# Tuning a minibinder against a Salisediminibacterium response regulator receiver protein

Target sequence: MTKRILVADDEQVLQMLIEDTLSDEGYDVTVVENGKRAKDMILDDSHRFDLVIVDYMMPELTGMEVIIAVKQTLSSPPPFLMLTARSLDSDASAYLDEGADGFMSKPFKPSDLVEKVADLL

Starting binder, 89 residues: NPEEDREELKEQIEEVVERYIKEVKNEITRQILREAYDEFFEKMEEAKSRDDIRRAFVSMVKYAVEESDDYELVIDIGEDILEVLEKFQ

Folding the sequences together gives this model.
């Protein structure tokens, strides 16, 4: 079965890069531009995602706010990969403590994204 | 005029690229970027649809991000190019 990935990021070029990279790997990719849209998509019963990739800084809701809201509502939430501009290892530990299932620092290479996504699926 | 619009599009994109590249101090990075954008221009000249142009653009960004150490620069240039592309619809 084709894995379904939701990508939430407000930078258009990055949206296009991530979508192209993951679609080339055979994933079914849906892109949204802010955290509120991401939350609404995840909580909609007509959608089922195998992985959610969220940027930390987004309009409406931040990536952490999306994770928290989804985990408070769903008994079986999808795994979350957090994209962050921070490079400190202590910040990574805080994201995992807050409910992210993985994180990836910006900058990242498309090949590293592919590997990280495969590890989380 | 479609051909005049395409030439104007190319000129505006070249202006964006050259504005950024002239400020790049690392010679290897500058060469990578120039080669990536030169190939994009060639593909844009051969494009038969807007979807062809979009695919060429994403391919160029993907290559530049993979090969360059300056991710933020590549994304910034890409955002400015995308803005130009959207003006020509």
């Amino acid at each position: 079965m084709t894995k379904r990935i939701l990508v939430a990021d407000d930078e258009q070029v990055l949206q296009m890069l991530i979508e192209d990279t993951l679609s080339d790997e055979g994933y079914d990719v849906t892109v949204v531009e802010n955290g509120k849209r991401a939350k609404d998509m995840i909580l909609d019963d007509s959608h089922r995602f195998d992985l959610v990739i969220v940027d930390y800084m987004m309009p409406e809701l931040t990536g952490m706010e999306v994770i928290i809201a989804v985990k408070q509502t769903l008994s079986s939430p999808p795994p979350f990969l957090m994209l962050t501009a921070r490079s400190l290892d202590s910040d990574a530990s805080a994201y995992l403590d807050e409910g992210a299932d993985g994180f990836m620092s910006k900058p990242f290479k498309p090949s590293d994204l592919v590997e990280k996504v495969a590890d989380l699926l | 005029n479609p051909e005049e619009d395409r030439e104007e599009l190319k000129e505006q994109i070249e202006e964006v690229v050259e504005r950024y590249i002239k400020e790049v101090k690392n010679e290897i990075t500058r060469q990578i970027l120039r080669e990536a954008y030169d190939e994009f221009f060639e593909k844009m000249e051969e494009a038969k649809s807007r979807d062809d142009i979009r695919r060429a653009f994403v391919s160029m960004v993907k290559y530049a991000v993979e090969e360059s150490d300056d991710y933020e620069l590549v994304i910034d240039i890409g955002e400015d190019i995308l803005e130009v592309l959207e003006k020509f619809q």

The site on this receiver protein combines helical residues (Gln12, Val13, Leu14, Met16, Leu17, Asp20, Thr21, Asp24, Pro110, Ser111) with loop residues (Glu11, Pro107, Phe108, Lys109). The binder faces it with helices 3 and 4.

All structures and binding effects here are computed, not measured. Each step mutates the parent, the best design so far, and is compared with it. Mutations are always in the binder.

## Step 1: R54K, Y71H

Arg54, on helix 3, rests against target Met16, and Tyr71, on helix 4, against target Pro107. The variant is expected to bind about as well as the parent, which stays. Lys54 has no lasting contact, while His71 keeps Pro107 and adds packing and a backbone hydrogen bond with target Phe108. These effects may cancel, or both may be minor.

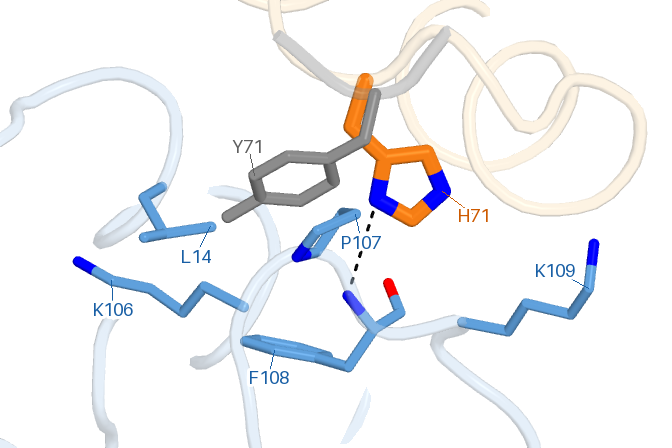
Y71H beside target Pro107 and Phe108, with the old side chain gray, the new one orange and target residues blue. Each close-up shows one of several predicted models, with close polar atoms joined by dashes; only those that persist from model to model count as bonds in the text.

## Step 2: F57D, V65Y, Y71E, L82I

All four original residues pack against the target: Phe57 on Met16, Val65 on Leu17 and Pro110, Tyr71 on Pro107, and Leu82 on Gln12, Val13 and Met16. This design is expected to be a far weaker binder and is dropped. It has no reliable pose to inspect. Placing acids and a bulky ring against nonpolar surfaces could be costly, but no single mutation can be blamed.

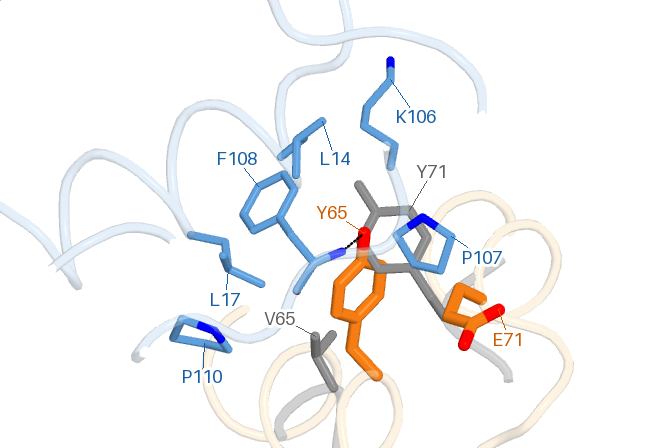
V65Y and Y71E with target Leu17, Pro107 and Pro110.

## Step 3: V58E, Y71W

Val58 lies against target Met16 and Asp20, and Tyr71 against target Pro107. A weaker binder is expected, so the parent stands. Trp71 extends its packing to target Leu14 and Leu17 and hydrogen-bonds to the Phe108 backbone, but Glu58 puts negative charge near Asp20. That repulsion may outweigh the added packing, though neither mutation is tested alone.

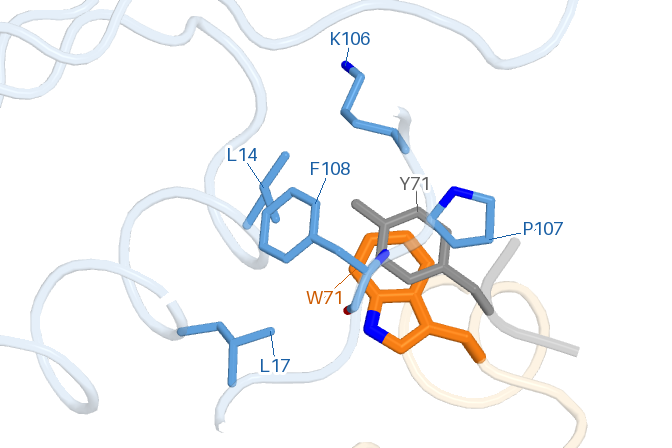
Y71W among target Leu14, Leu17, Pro107 and Phe108.

## Step 4: E79R

Glu79, on helix 4, touches target Val13 and hydrogen-bonds to its backbone. The mutant is expected to be a stronger binder and becomes the parent. Arg79 trades those contacts for a salt bridge with target Glu11, while binder Lys62 gains target Thr21 and binder Ile75 gains Glu11. Replacing a like charge with an opposite one probably explains the benefit.

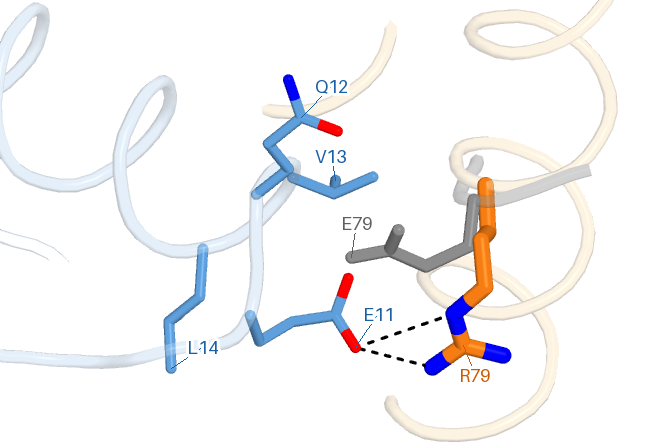
E79R near target Glu11 and Val13.

## Step 5: V61W, V65Y, I75K, E86T

Val61 contacts target Val13, Val65 target Leu17 and Pro110, and Ile75 target Glu11. Glu86 hydrogen-bonds to target Gln12. The result is expected to be a much weaker binder and is discarded. Again, no dependable pose emerges. V65Y is shared with step 2, suggesting crowding, although other mutations accompany it both times.

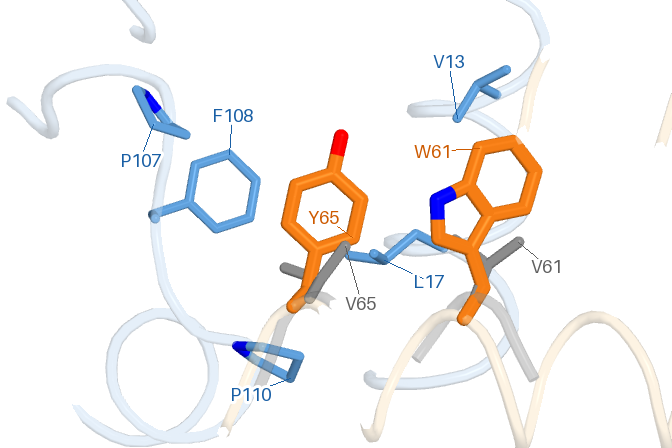
V65Y and V61W with target Val13, Leu17 and Pro110.

## Step 6: F57L, E66Q, S68E, L82V

Phe57 and Leu82 both meet target Met16, and Leu82 also meets Gln12. Glu66 packs against target Pro110 and hydrogen-bonds to Ser111. Both Glu66 and the loop residue Ser68 make backbone hydrogen bonds with target Lys109.

Expected to be a weaker binder, this variant is set aside. Gln66 preserves its contacts, but Leu57, Glu68 and Val82 only graze the target. Thinner packing around Met16 may contribute, and a new salt bridge from binder Asp69 to Lys109 apparently cannot compensate.

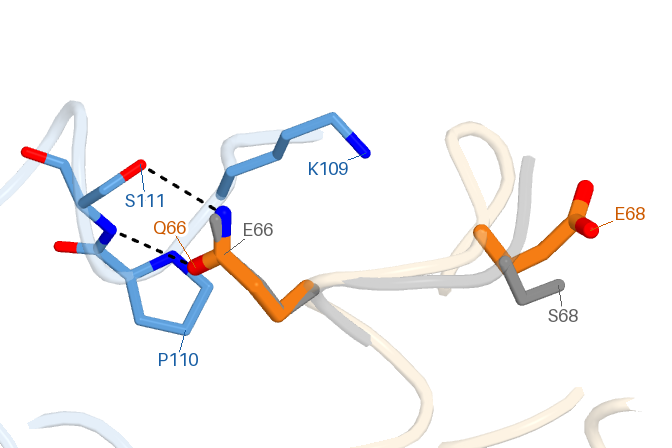
E66Q and S68E beside target Lys109, Pro110 and Ser111.

## Step 7: V58K

Lysine replaces the valine lying against target Met16 and Asp20. The mutant is expected to be a weaker binder and is not kept. Lys58 touches both residues without forming a salt bridge, and binder Lys62 loses its own bridge to Asp20. Together with step 3, this suggests that a compact, neutral side chain fits here better than a long one of either charge.

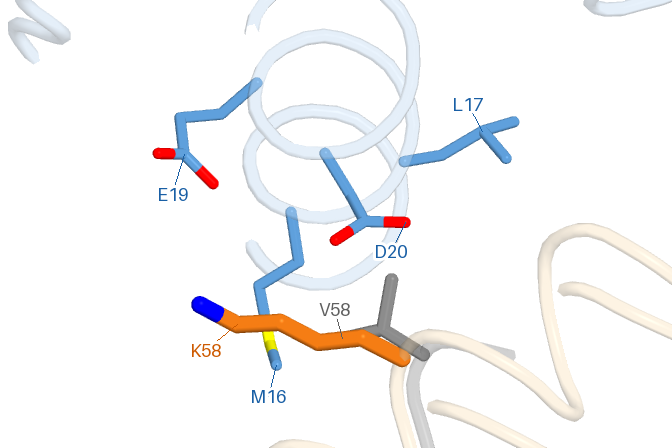
V58K next to target Met16 and Asp20.

## Step 8: D52E

Asp52, on helix 3, has no persistent target contact. Expected binding is essentially unchanged, and the parent remains. Glu52 keeps the charge and likewise stays clear of the target.

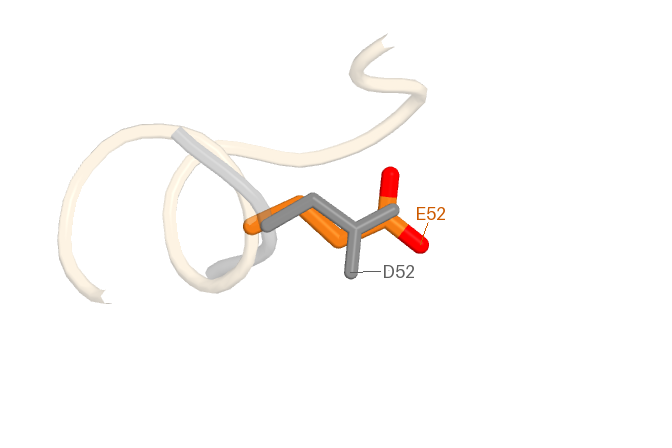
D52E, with no target residue close enough to draw.

## Step 9: R54K, V65M, L82S, E86Q

Arg54 now just brushes target Met16. Val65 packs against target Leu17 and Pro110, Leu82 against Gln12 and Met16, and Glu86 hydrogen-bonds to Gln12. The combination is expected to be a comparable binder and is not adopted.

Lys54, Met65 and Gln86 reproduce the old contacts, whereas Ser82 hardly reaches the target. Elsewhere, binder Ile75 gains Val13, Lys62 loses Pro110, and Ser68 loses its bond to Lys109. Flexible methionine seems tolerable at 65, and leucine may be dispensable at 82.

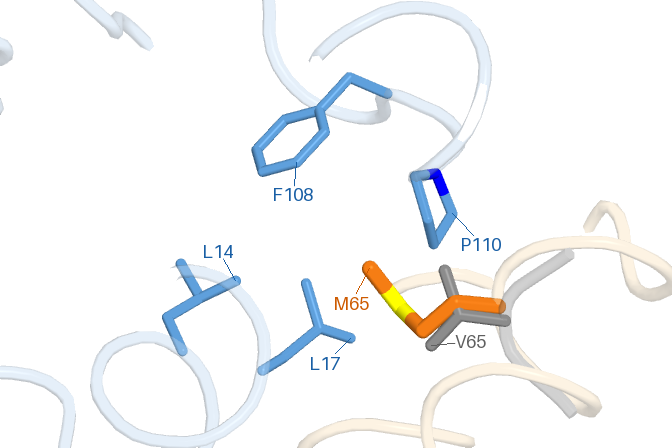
V65M with target Leu17 and Pro110.

## Step 10: K62R, Y71K

Lys62 forms salt bridges with target Asp20 and Asp24 and packs against Leu17, Thr21 and Pro110. Tyr71 touches target Pro107. The pair is expected to give a far stronger binder, and both mutations are carried forward.

Arg62 keeps the same partners, and its broad guanidinium group may engage the two acids better. Lys71 lies along target Pro107, Phe108 and Lys109, perhaps using its flexible hydrocarbon stem to follow the loop. Binder Glu66 now packs against Lys109, though it and Ser68 lose their backbone bonds there. The credit cannot be divided between the mutations.

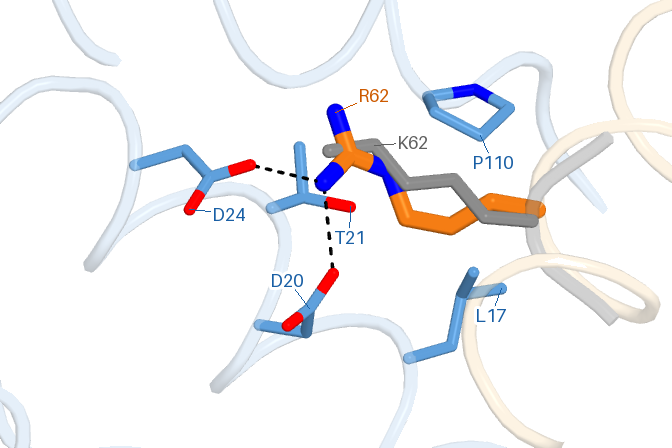
K62R facing target Leu17, Asp20, Thr21 and Asp24.

## Step 11: E66R

Glu66 packs against target Lys109 and Pro110 and hydrogen-bonds to the backbone and side chain of Ser111. With arginine, the design is expected to be a weaker binder, so glutamate stays. Arg66 loses those bonds and only skims the other two residues. Unlike glutamate or glutamine, its side chain cannot accept hydrogen bonds, and Lys109 may also repel it.

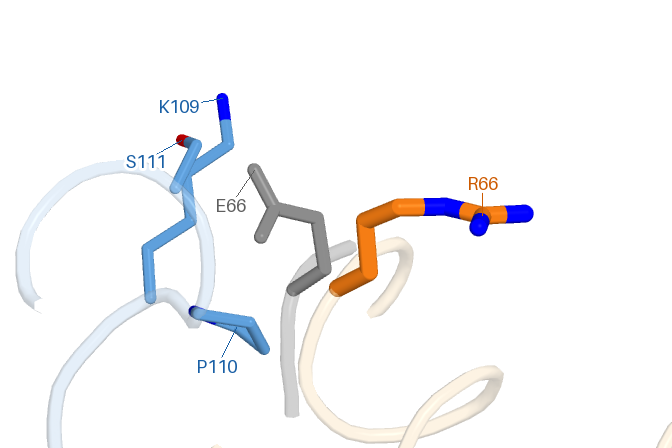
E66R near target Lys109, Pro110 and Ser111.

## Step 12: K43Q, V65S, G78A, E86N

Lys43, on helix 2, makes no regular target contact. Val65 meets target Leu17 and Pro110, Gly78 scarcely reaches Val13, and Glu86 hydrogen-bonds to Gln12. This variant is expected to be a stronger binder, and all four mutations enter the parent.

Gln43 remains off the interface, Ser65 touches only Pro110, Ala78 packs against Val13, and Asn86 retains the Gln12 bond. Binder Val61 gains Leu17 and Leu82 gains Val13. The helices may settle more snugly, and alanine favors helix formation more than glycine does, but no contribution is isolated.

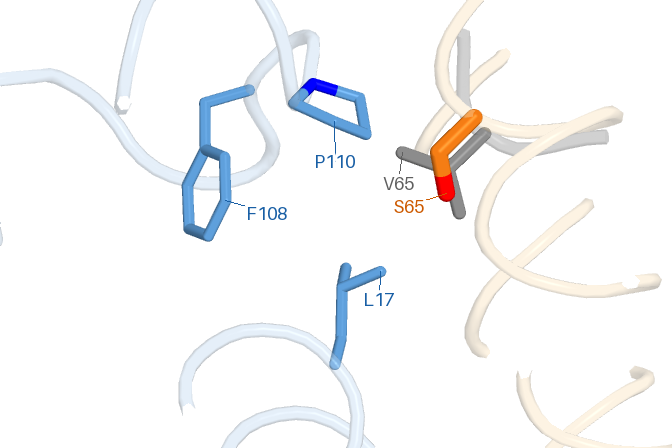
V65S with target Leu17 and Pro110.

## Step 13: E4K

Glu4, on helix 1, lies away from the target. No real change in binding is expected, and the parent is retained. Lys4 also finds no partner, which probably explains why reversing the charge matters so little.

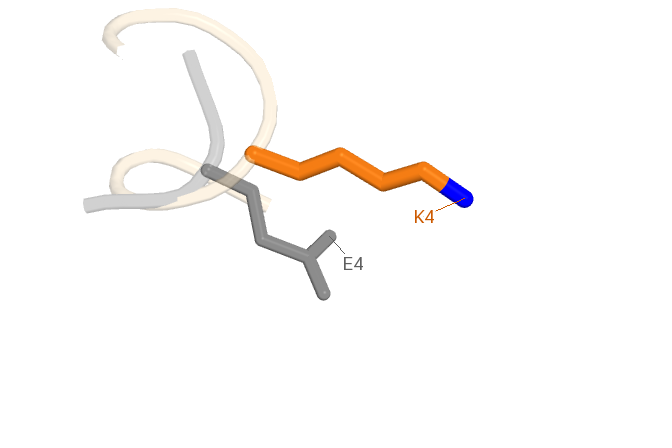
E4K, with no target residue within drawing range.

## Step 14: L82V

Leu82 packs against target Gln12, Val13 and Met16. The mutant is expected to bind about equally well, so leucine stays. Val82 loses Met16 but holds the other two. This tolerance hints that the loss in step 6 came from other mutations, although the parent differed then.

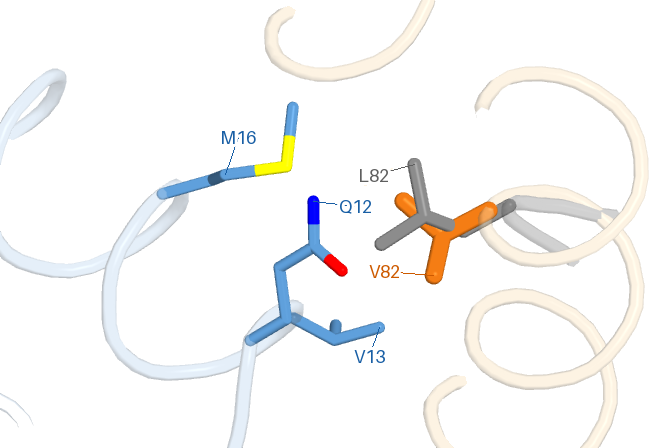
L82V beside target Gln12, Val13 and Met16.

## Step 15: I75M

Ile75 lightly touches target Val13, Leu14 and Pro107. Expected binding stays level, and the mutation is left behind. Met75 packs more fully against Val13 and Leu14, and the contacts do not explain why this brings no gain.

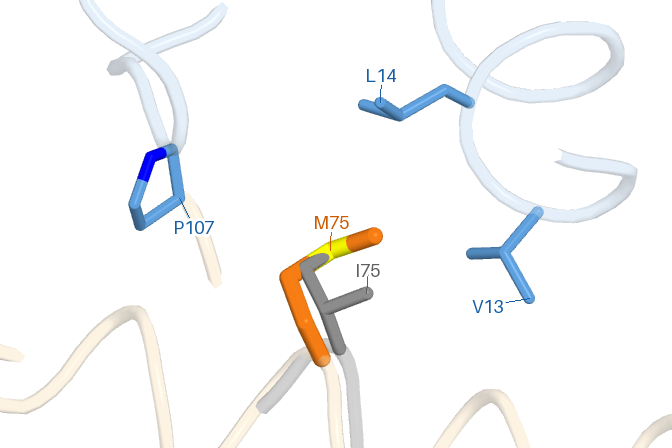
I75M with target Val13, Leu14 and Pro107.

## Step 16: Q31E, M44V

Neither Gln31 nor Met44, both on helix 2, holds a target contact. A similar binder is expected, leaving the parent in place. The replacements also stay off the interface, the likely reason for the lack of effect.

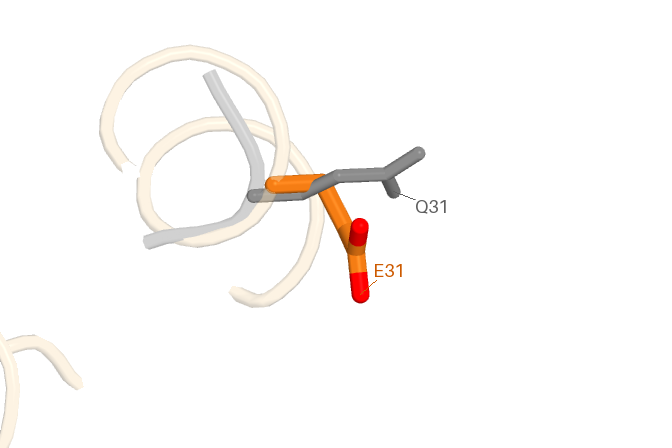
Q31E, with no target residue near enough to show.

## Step 17: R54K, S65A

Arg54 rests against target Met16 and Ser65 against target Pro110. The variant is expected to match the parent, which is kept. Lys54 slips off Met16, while Ala65 retains Pro110. Neither the Arg54 contact nor the serine hydroxyl appears essential.

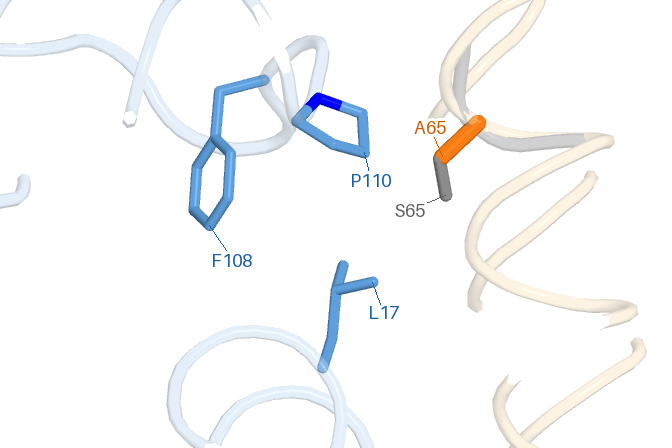
S65A near target Leu17 and Pro110.

## The best design

The design from step 12 is the best overall, carrying K43Q, K62R, V65S, Y71K, G78A, E79R and E86N. It is expected to be a far stronger binder than the starting design, and its interface is modelled with confidence.

Final sequence: NPEEDREELKEQIEEVVERYIKEVKNEITRQILREAYDEFFEQMEEAKSRDDIRRAFVSMVRYASEESDDKELVIDIARDILEVLNKFQ

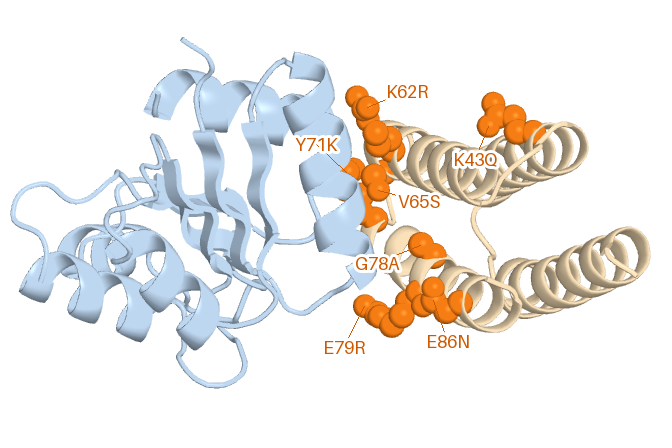
The final complex, with the target pale blue, the binder pale orange and side chains that differ from the start as orange spheres.

## What this target wants

The predictions favor matched polar partners: binder Arg79 for target Glu11, Arg62 for Asp20 and Asp24, and a hydrogen-bond acceptor such as Glu66 for Ser111. Lys71, introduced together with Arg62, follows the target's Pro107 to Lys109 loop, and a polar residue at 86 bonds to Gln12.

Between these, they favor close nonpolar packing, with binder Phe57 and Val58 on target Met16, Val61 on Leu17, and Ala78 on Val13. Serine or alanine suffices at 65, against Pro110. Positions 54, 75 and 82 tolerate some variation, and mutations away from the interface offer no evident gain on their own.

They argue against long charged side chains at 58 and arginine at 66. Large aromatics at 61 or 65 and acids at 57 or 71 also look risky, though these appear only in combination with other mutations.